# Mutations in a 72-residue minibinder against a luciferase domain-containing protein

The target is a luciferase domain-containing protein, possibly one domain of it: MLSEPRPGPRPTTSDEGPHRQVDQRAPAALWGELVARVFALDGVVEGISQVSPASSRAVFLADLREELAPERSLAPGQRLEPVHLHGVDDTSLHLVLPPARAAELDRLGWAEPHQYADFGTEVMVYGPRDADELEAVVSVVEESLRFARGLDTRTA

The starting minibinder, the first lead: MPSIRLPKFLENPSPRVKEIADKALEYIGEDVELIDLERRENGEAVLFIKVKGKHYLVRTDKDANVIELEEI

Backbone model:
């Protein structure tokens, strides 16, 4: 489970328009690899984000369409959407995590609160700068999918 | 004859995705491994590919014509 600080200073982000990462973006090869890794995860189905349809690719779960609770989805009241990915010109993700975990990753410098975070579960996760960070971000996506499935109290 | 290998999550591509991938393959002229295809809202696309073990980014315009090829 990711527990080490993200090296270096936080990236610059902007909320003029969509919440997005402005610098320290993933190198294009790592971004492509991250996206491929995420959509290859077991039980994942790609779709258009229900909350950011112009710019974001949604991660849906093939086996669970209804949210267990509103705080476990980026799109409460619609198909369960635990994660969506921005594009190569941004390289960040929005996803849901348990509130304490979201706060921890914020404190460690991996994430920051979503601009409309109503439940303390929604964060932007920064894009990976190298292979170690790629593994870290994939691990966080897996945590988010477990949270969406109500499995966040399971030991690894 | 050169071919393009799609990742499993794109094994049943939409007609548009297939058009973009096919035109990129035609442009490259060598065997391509497609890593991912990112569609833009303006009809443009970005392909992440491998050719002979090297990574490339291909950009296409709204008519699926290749407008950029960059080793990354």
């Amino acid at each position: 489970m990711l527990s080490e600080p993200r090296p270096g200073p936080r990236p610059t982000t902007s909320d003029e328009g969509p919440h997005r990462q402005v610098d320290q973006r993933a190198p294009a090869a790592l971004w492509g690899e991250l996206v491929a890794r995420v959509f290859a995860l077991d039980g994942v189905v790609e779709g258009i984000s229900q909350v950011s349809p112009a710019s974001s690719r949604a991660v849906f779960l093939a086996d669970l369409r209804e949210e267990l609770a509103p705080e476990r989805s980026l799109a409460p009241g619609q198909r369960l959407e635990p994660v969506h990915l921005h594009g190569v010109d941004d390289t960040s993700l929005h996803l849901v995590l348990p509130p304490a975990r979201a706060a921890e990753l914020d404190r460690l410098g991996w994430a920051e609160p979503h601009q409309y975070a109503d439940f303390g579960t929604e964060v932007m996760v920064y894009g990976p700068r190298d292979a170690d960070e790629l593994e870290a971000v994939v691990s966080v996506v897996e945590e988010s999918l477990r949270f969406a499935r109500g499995l966040d109290t399971r030991t690894a | 004859m050169p071919s393009i290998r799609l990742p499993k999550f794109l094994e049943n591509p939409s007609p548009r995705v297939k058009e973009i991938a096919d035109k990129a393959l035609e442009y490259i002229g060598e065997d391509v491994e497609l890593i991912d295809l990112e569609r833009r809202e303006n009809g443009e696309a970005v392909l992440f590919i491998k050719v002979k073990g090297k990574h490339y980014l291909v950009r296409t315009d709204k008519d699926a014509n290749v407008i950029e090829l960059e080793e990354i």

Every structure and every binding outcome below is computed from a modeled interface, not measured.

## Isoleucine 72 to tryptophan

Ile72 is the binder's last residue, in a loop, where it packs against Ala28 and Ala29 of the target. The mutation replaces a mid-sized aliphatic side chain with a large aromatic one.

With tryptophan at 72, the binder may well bind the target far less avidly than the current lead, a large predicted loss. The model no longer places the binder with confidence, so no new contacts can be read. Tryptophan's bulk is probably a poor match for a site lined by two small alanines. The lead keeps Ile72.

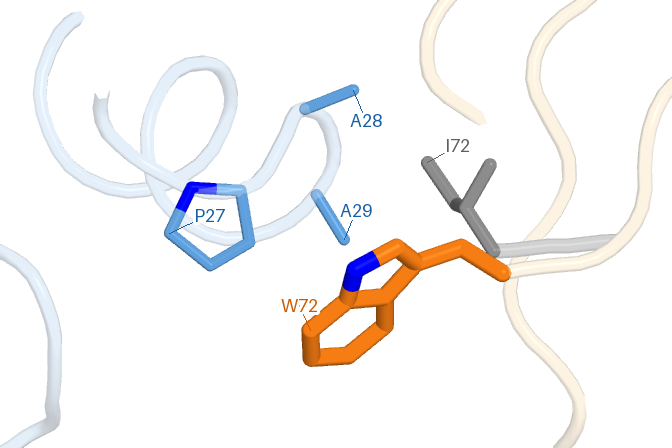
Ile72 of the binder (gray) and its replacement Trp72 (orange), with target residues Pro27, Ala28 and Ala29 in blue. Each close-up shows one of several predicted models, with close polar atoms joined by dashes; the discussion ignores those that don't recur across predictions.

## Phenylalanine 48 to histidine, leucine 57 to serine

Phe48, on strand 3, packs against the target's Ala28, Trp31, Gly32 and Val88. Leu57, on strand 4, only grazes Ala28. Both mutations bring in smaller, more polar side chains.

Phenylalanine 48 to histidine with leucine 57 to serine: predicted binding deteriorates greatly versus the current lead. Again the variant has no reliable placement. A likely reason is the loss of nonpolar surface facing a largely nonpolar patch, but the pair does not show which mutation costs more. The lead is unchanged.

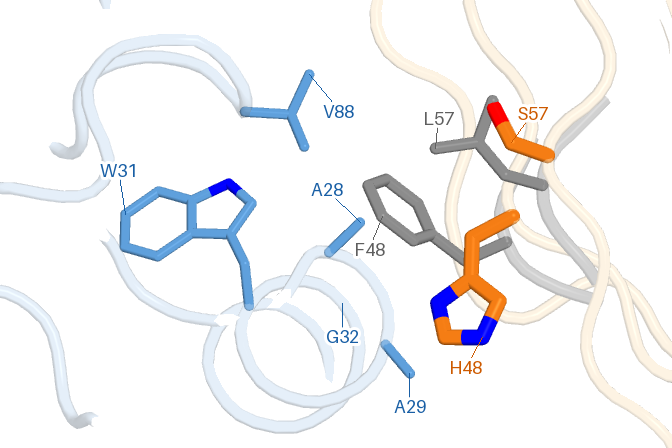
His48 and Ser57 replacing Phe48 and Leu57, with target residues Ala28, Ala29, Trp31, Gly32 and Val88.

## Arginine 40 to proline

Arg40, on strand 2, forms a salt bridge with the target's Asp89. Proline has no charge and a short, rigid ring.

Following arginine 40 to proline, binding to the target is predicted to be essentially unaltered. Pro40 makes only slight contact with Ser55, and the binder's Phe9 and Asp36 lose their packing on the target. In exchange, Glu38 hydrogen-bonds to Trp31 and the binder's Arg59 forms a salt bridge with Asp89. That second arginine may compensate for the missing charge. The variant is not carried forward.

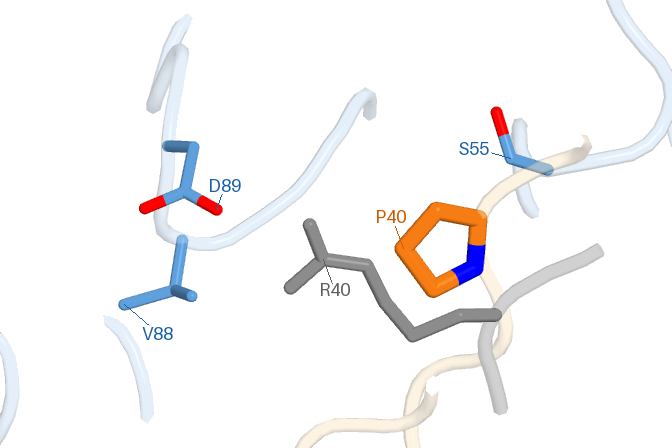
Pro40 replacing Arg40, with target residues Ser55, Val88 and Asp89.

## Aspartate 36 to glutamate

Asp36, on strand 2, packs against the target's Val35 and forms a salt bridge with Arg57. Glutamate keeps the negative charge and is one carbon longer.

The likely effect of aspartate 36 to glutamate is that binding gets much weaker, according to the prediction. No trustworthy pose remains from which to read contacts. Since the charge is preserved, the added length is the probable problem, which suggests limited room here. Asp36 stays in the lead.

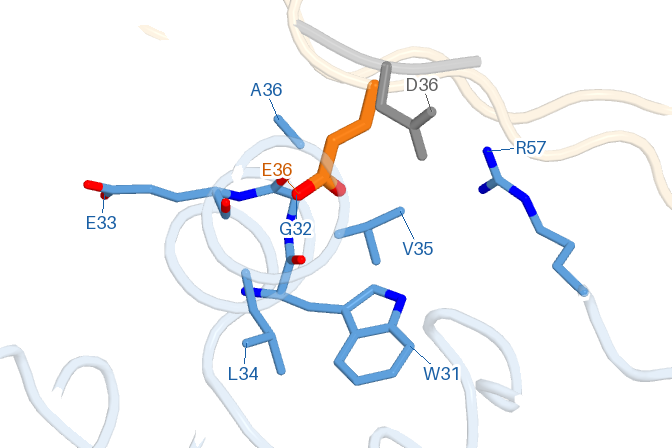
Glu36 replacing Asp36, with the variant laid onto the earlier design's pose and target residues Trp31, Gly32, Glu33, Leu34, Val35, Ala36 and Arg57 drawn.

## Leucine 37 to glutamate

Leu37, also on strand 2, lies at the margin of the interface and makes slight contact with the target's Arg57. The mutation exchanges a nonpolar side chain for a negatively charged one.

With glutamate at 37, the binder may well bind the target less avidly than the current lead; the predicted loss is clear but not among the largest. Glu37 touches Arg57 no more than leucine did. Elsewhere the binder gains a Glu38 hydrogen bond to Trp31, packing of Glu41 on Ala54 and an Arg59 salt bridge with Asp89. These contacts do not explain the loss. Leucine is retained.

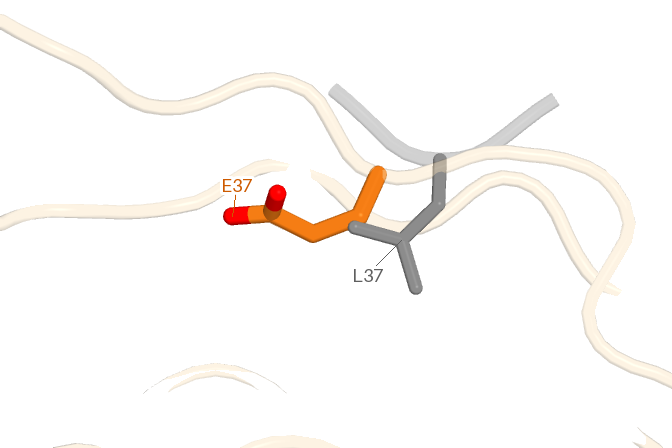
Glu37 replacing Leu37, with no target residue close enough to be drawn.

## Leucine 57 to alanine, arginine 59 to glutamate

Both residues sit on strand 4 and make only marginal contacts, Leu57 with the target's Ala28 and Arg59 with Asp89. One mutation trims a nonpolar side chain; the other reverses a charge.

Leucine 57 to alanine with arginine 59 to glutamate: predicted binding deteriorates sharply versus the current lead. The model finds no dependable placement. Glu59 would put a negative charge near the negative Asp89, a plausible source of repulsion, though the smaller residue at 57 may contribute. The lead stands.

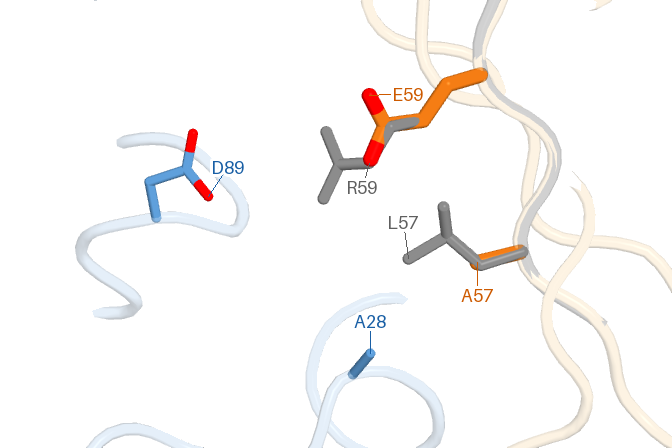
Ala57 and Glu59 replacing Leu57 and Arg59, with the variant laid onto the earlier design's pose and target residues Ala28 and Asp89 drawn.

## Valine 46 to threonine

Val46, on strand 3, lightly touches the target's Val88. Threonine is close to valine in size but carries a hydroxyl group.

Following valine 46 to threonine, binding to the target is predicted to be greatly reduced. The variant's pose is too uncertain to yield contacts. With size nearly constant, the added polarity beside a nonpolar valine is the likeliest cause, although so light a contact hardly accounts for so large a loss. Val46 remains.

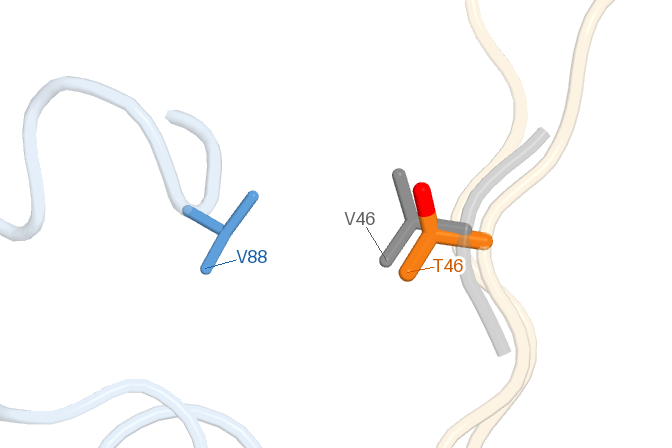
Thr46 replacing Val46, with target residue Val88.

## Isoleucine 35 to leucine

Ile35, on strand 2, makes light contact with the target's Gly32, Glu33 and Ala36. Leucine has the same size and nonpolar character, with its branch placed one carbon further out.

The likely effect of isoleucine 35 to leucine is that binding gets stronger, a clear predicted gain. Leu35 itself has no steady contact with the target. Phe9 no longer packs on Ala36 and Phe39, and Asp36 no longer packs on Val35. The binder gains a Glu38 hydrogen bond to Trp31, Leu57 packing on Val88 and an Arg59 salt bridge with Asp89. These exchanges may favor binding overall, but they do not settle the cause. The variant with Leu35 becomes the current lead.

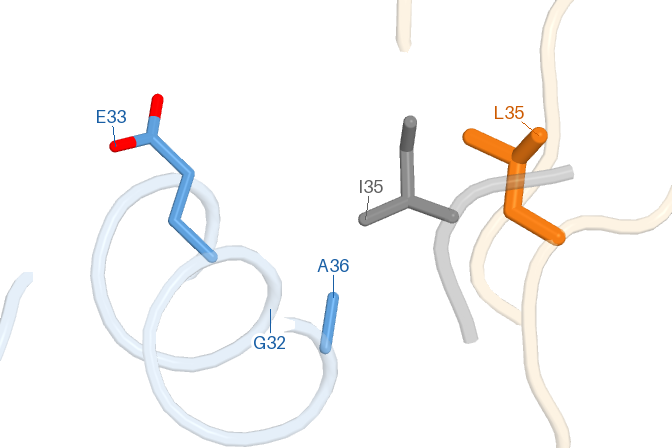
Leu35 replacing Ile35, with target residues Gly32, Glu33 and Ala36.

## Phenylalanine 9 to histidine, lysine 62 to glutamate

In the current lead, neither residue touches the target steadily. Phe9 is in a loop near the start of the binder, and Lys62 is in a loop near its end. The mutations introduce a smaller, more polar ring and a reversed charge.

With histidine at 9 and glutamate at 62, the binder may well bind the target far less avidly than the current lead, by prediction. His9 packs on the target's Phe39, while Glu62 stays clear of the target. Leu57 loses its packing on Val88, which may account for part of the drop. The lead is kept.

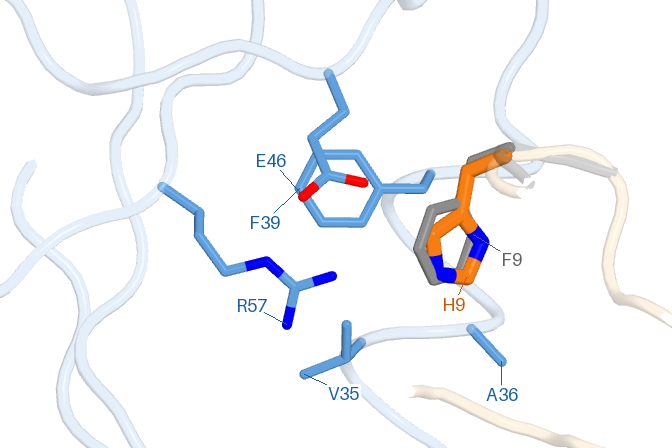
His9 replacing Phe9, with the old binder laid onto the new pose and target residues Val35, Ala36, Phe39, Glu46 and Arg57 drawn.

## Phenylalanine 9 to histidine

This variant carries the mutation at 9 alone, with Lys62 intact. Phe9 again starts without a steady target contact.

Phenylalanine 9 to histidine: predicted binding deteriorates greatly versus the current lead. The contacts change as in the previous variant: His9 packs on Phe39 and Leu57 leaves Val88. The histidine is therefore enough to produce a large predicted loss in this background, without any help from position 62. Phe9 stays for now.

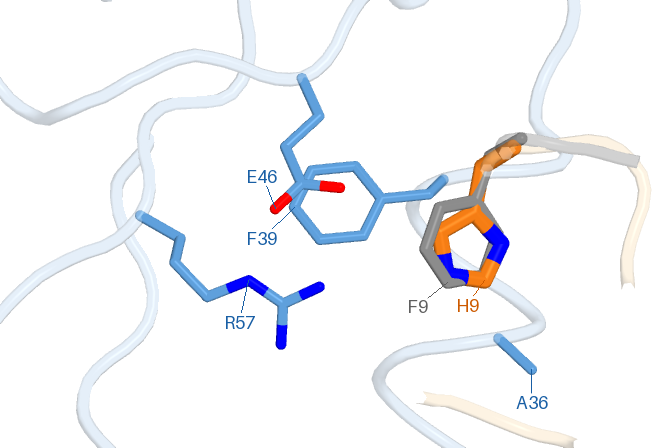
His9 replacing Phe9, with the old binder laid onto the new pose and target residues Ala36, Phe39, Glu46 and Arg57 drawn.

## Glutamate 41 to aspartate, phenylalanine 48 to arginine

Glu41, in the loop after strand 2, packs on the target's Pro53 and Ala54 and hydrogen-bonds to the backbone of Ala54. Phe48 packs on Gly32 and Val88. The mutations shorten an acid and replace an aromatic ring with a long, charged chain.

Following glutamate 41 to aspartate and phenylalanine 48 to arginine, binding to the target is predicted to be greatly reduced. No confident placement survives. A positive charge is probably unwelcome in the nonpolar setting around 48, but the contribution of Asp41 cannot be separated. Neither mutation is kept.

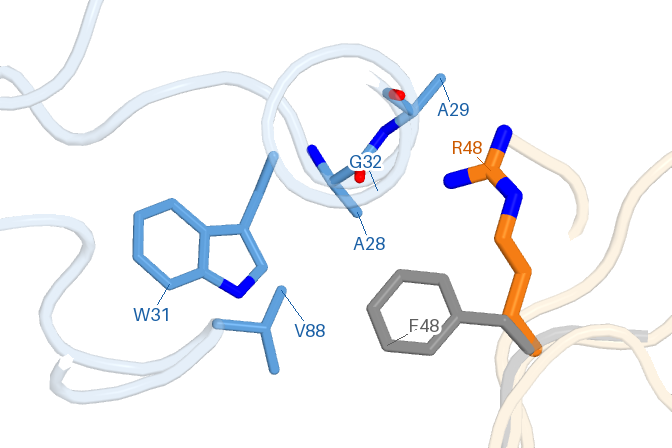
Arg48 replacing Phe48, with the variant laid onto the earlier design's pose and target residues Ala28, Ala29, Trp31, Gly32 and Val88 drawn.

## Arginine 39 to glycine, glutamate 41 to leucine

Arg39, on strand 2, brushes the target's Ser55, while Glu41 makes the contacts with Pro53 and Ala54 just described. One mutation removes a side chain; the other replaces an acid with a nonpolar residue.

The likely effect of arginine 39 to glycine with glutamate 41 to leucine is that binding gets much weaker, as modeled. The pose is again unreliable. Leucine's side chain cannot hydrogen-bond to the backbone of Ala54, a probable cost, though glycine may also do harm. The lead is unchanged.

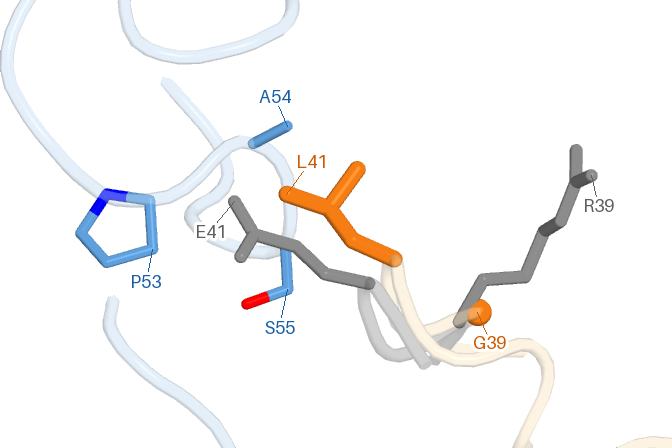
Gly39 and Leu41 replacing Arg39 and Glu41, with the variant laid onto the earlier design's pose and target residues Pro53, Ala54 and Ser55 drawn.

## Phenylalanine 9 to histidine, aspartate 36 to threonine

Phe9 has no steady contact in the current lead, and Asp36 forms a salt bridge with the target's Arg57. Histidine at 9 is now paired with a small, uncharged, polar residue at 36.

With histidine at 9 and threonine at 36, the binder may well bind the target far more avidly than the current lead, a large predicted gain. The pose shifts. His9 packs on Phe39, Thr36 packs on Val35 and hydrogen-bonds to Arg57, and Leu35 now packs on Gly32, Glu33 and Ala36. Packing of Val46 and Leu57 on Val88 is lost, as is the Arg59 salt bridge. Threonine's small size and polarity plausibly suit both Val35 and Arg57. Histidine alone is predicted to be harmful, so the gain depends on threonine's presence; threonine alone is untested. This variant becomes the current lead.

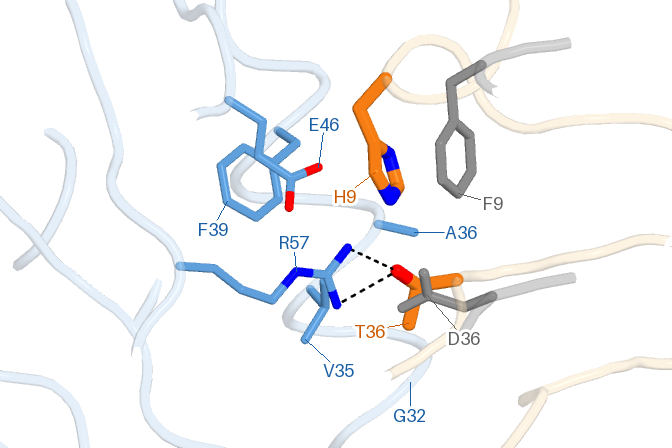
His9 and Thr36 replacing Phe9 and Asp36, with target residues Gly32, Val35, Ala36, Phe39, Glu46 and Arg57.

## Leucine 57 to methionine

In the new lead, Leu57 packs on the target's Ala28. Methionine is also nonpolar, but longer and more flexible.

Leucine 57 to methionine: predicted binding holds about steady versus the current lead. Met57 touches Ala28 only lightly. Keeping a nonpolar side chain of similar size probably limits the cost. Leucine stays.

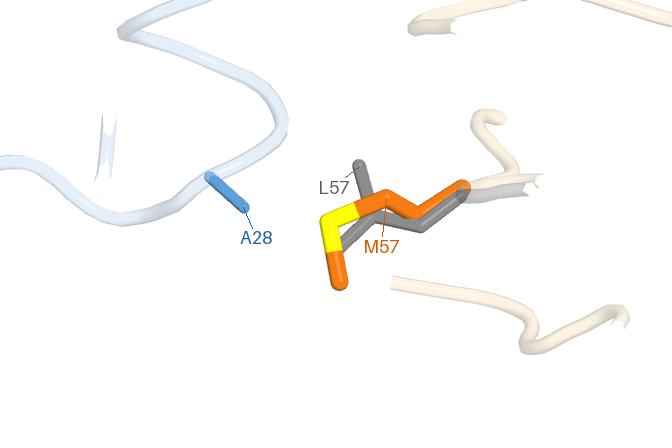
Met57 replacing Leu57, with target residue Ala28.

## Phenylalanine 48 to tyrosine, isoleucine 72 to leucine

Phe48 packs on the target's Ala28, Trp31, Gly32 and Val88, and Ile72 on Ala28 and Ala29. Tyrosine adds a hydroxyl group to the ring; leucine changes only the branching.

Following phenylalanine 48 to tyrosine and isoleucine 72 to leucine, binding to the target is predicted to be greatly reduced. Both new residues keep their predecessors' contacts, but Glu38 loses its hydrogen bond to Trp31 and Leu57 its packing on Ala28. Those losses may matter, yet the two mutations cannot be told apart. The lead is retained.

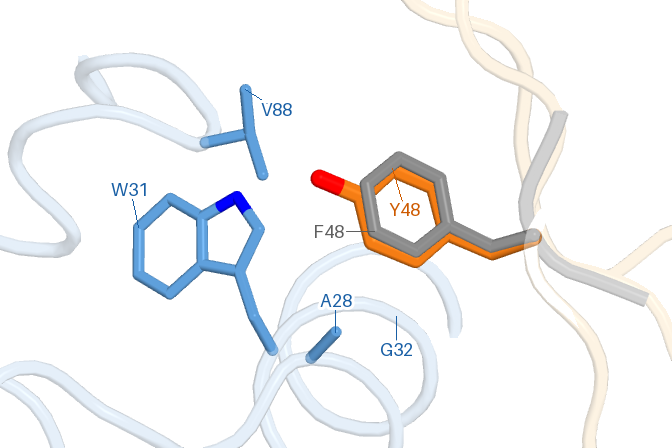
Tyr48 replacing Phe48, with target residues Ala28, Trp31, Gly32 and Val88.

## Histidine 9 to glycine, arginine 40 to glutamine

His9 packs on the target's Phe39, and Arg40 forms a salt bridge with Asp89. Glycine removes the ring, and glutamine removes the positive charge.

The likely effect of histidine 9 to glycine with arginine 40 to glutamine is that binding gets weaker, a clear predicted loss. Gly9 only skims Phe39, and Gln40 has no steady contact. Lys8 gains packing on Ala40, but Leu37's backbone hydrogen bond to Arg57 and Leu57's packing on Ala28 disappear. Losing the ring and the charge together is a reasonable explanation, with the shares unknown. The lead survives.

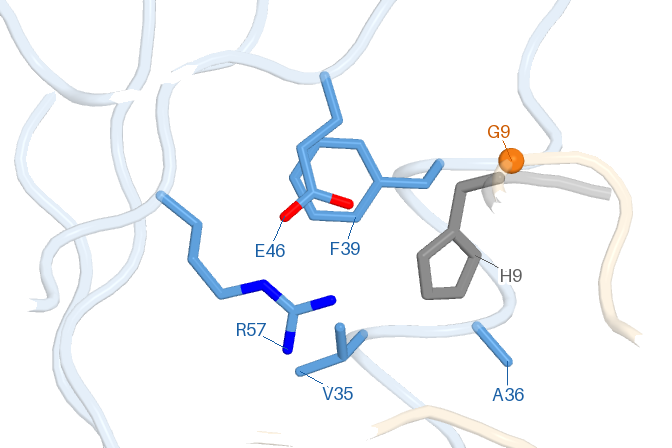
Gly9 replacing His9, with target residues Val35, Ala36, Phe39, Glu46 and Arg57.

## The final design

The best design overall combines His9, Leu35 and Thr36, and its predicted binding is far stronger than the starting binder's: MPSIRLPKHLENPSPRVKEIADKALEYIGEDVELLTLERRENGEAVLFIKVKGKHYLVRTDKDANVIELEEI

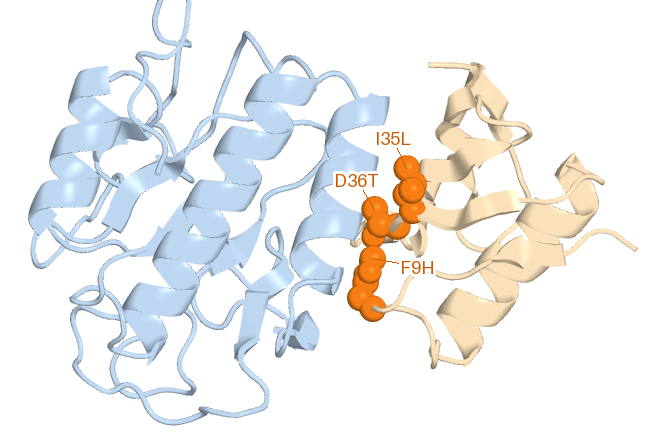
The whole final complex, with the target in pale blue, the binder in pale orange and the side chains that differ from the start as orange spheres.

## What this target wants from a binder

The predictions favor a nonpolar core against the target's Ala28, Ala29, Trp31, Gly32 and Val88. Phe48 is its center: histidine, arginine and tyrosine all accompany large losses there, though always alongside a second mutation. Position 72 favors isoleucine over bulky tryptophan, while leucine is unresolved. Position 57 accepts leucine or methionine; alanine and serine appear only in failing pairs. Val46 is best left nonpolar.

Along strand 2, the predictions favor leucine at 35 and a small, polar threonine at 36 with histidine at 9, facing Val35, Arg57 and Phe39. Histidine without that threonine is disfavored, as is glutamate at 36 in the starting background. Leu37 should not become glutamate.

Around the edge, charge and hydrogen bonding matter more. Glu38 reaches Trp31 and the backbone of Val88, and Glu41 is best kept, although its replacements were never tested alone. A positive charge near Asp89 looks useful, but Arg40 is not strictly required, since Arg59 can form that salt bridge when proline replaces it. A negative charge at 59 is a risk. Lys50 and His55, which both contact Glu33 in the final model, remain untested.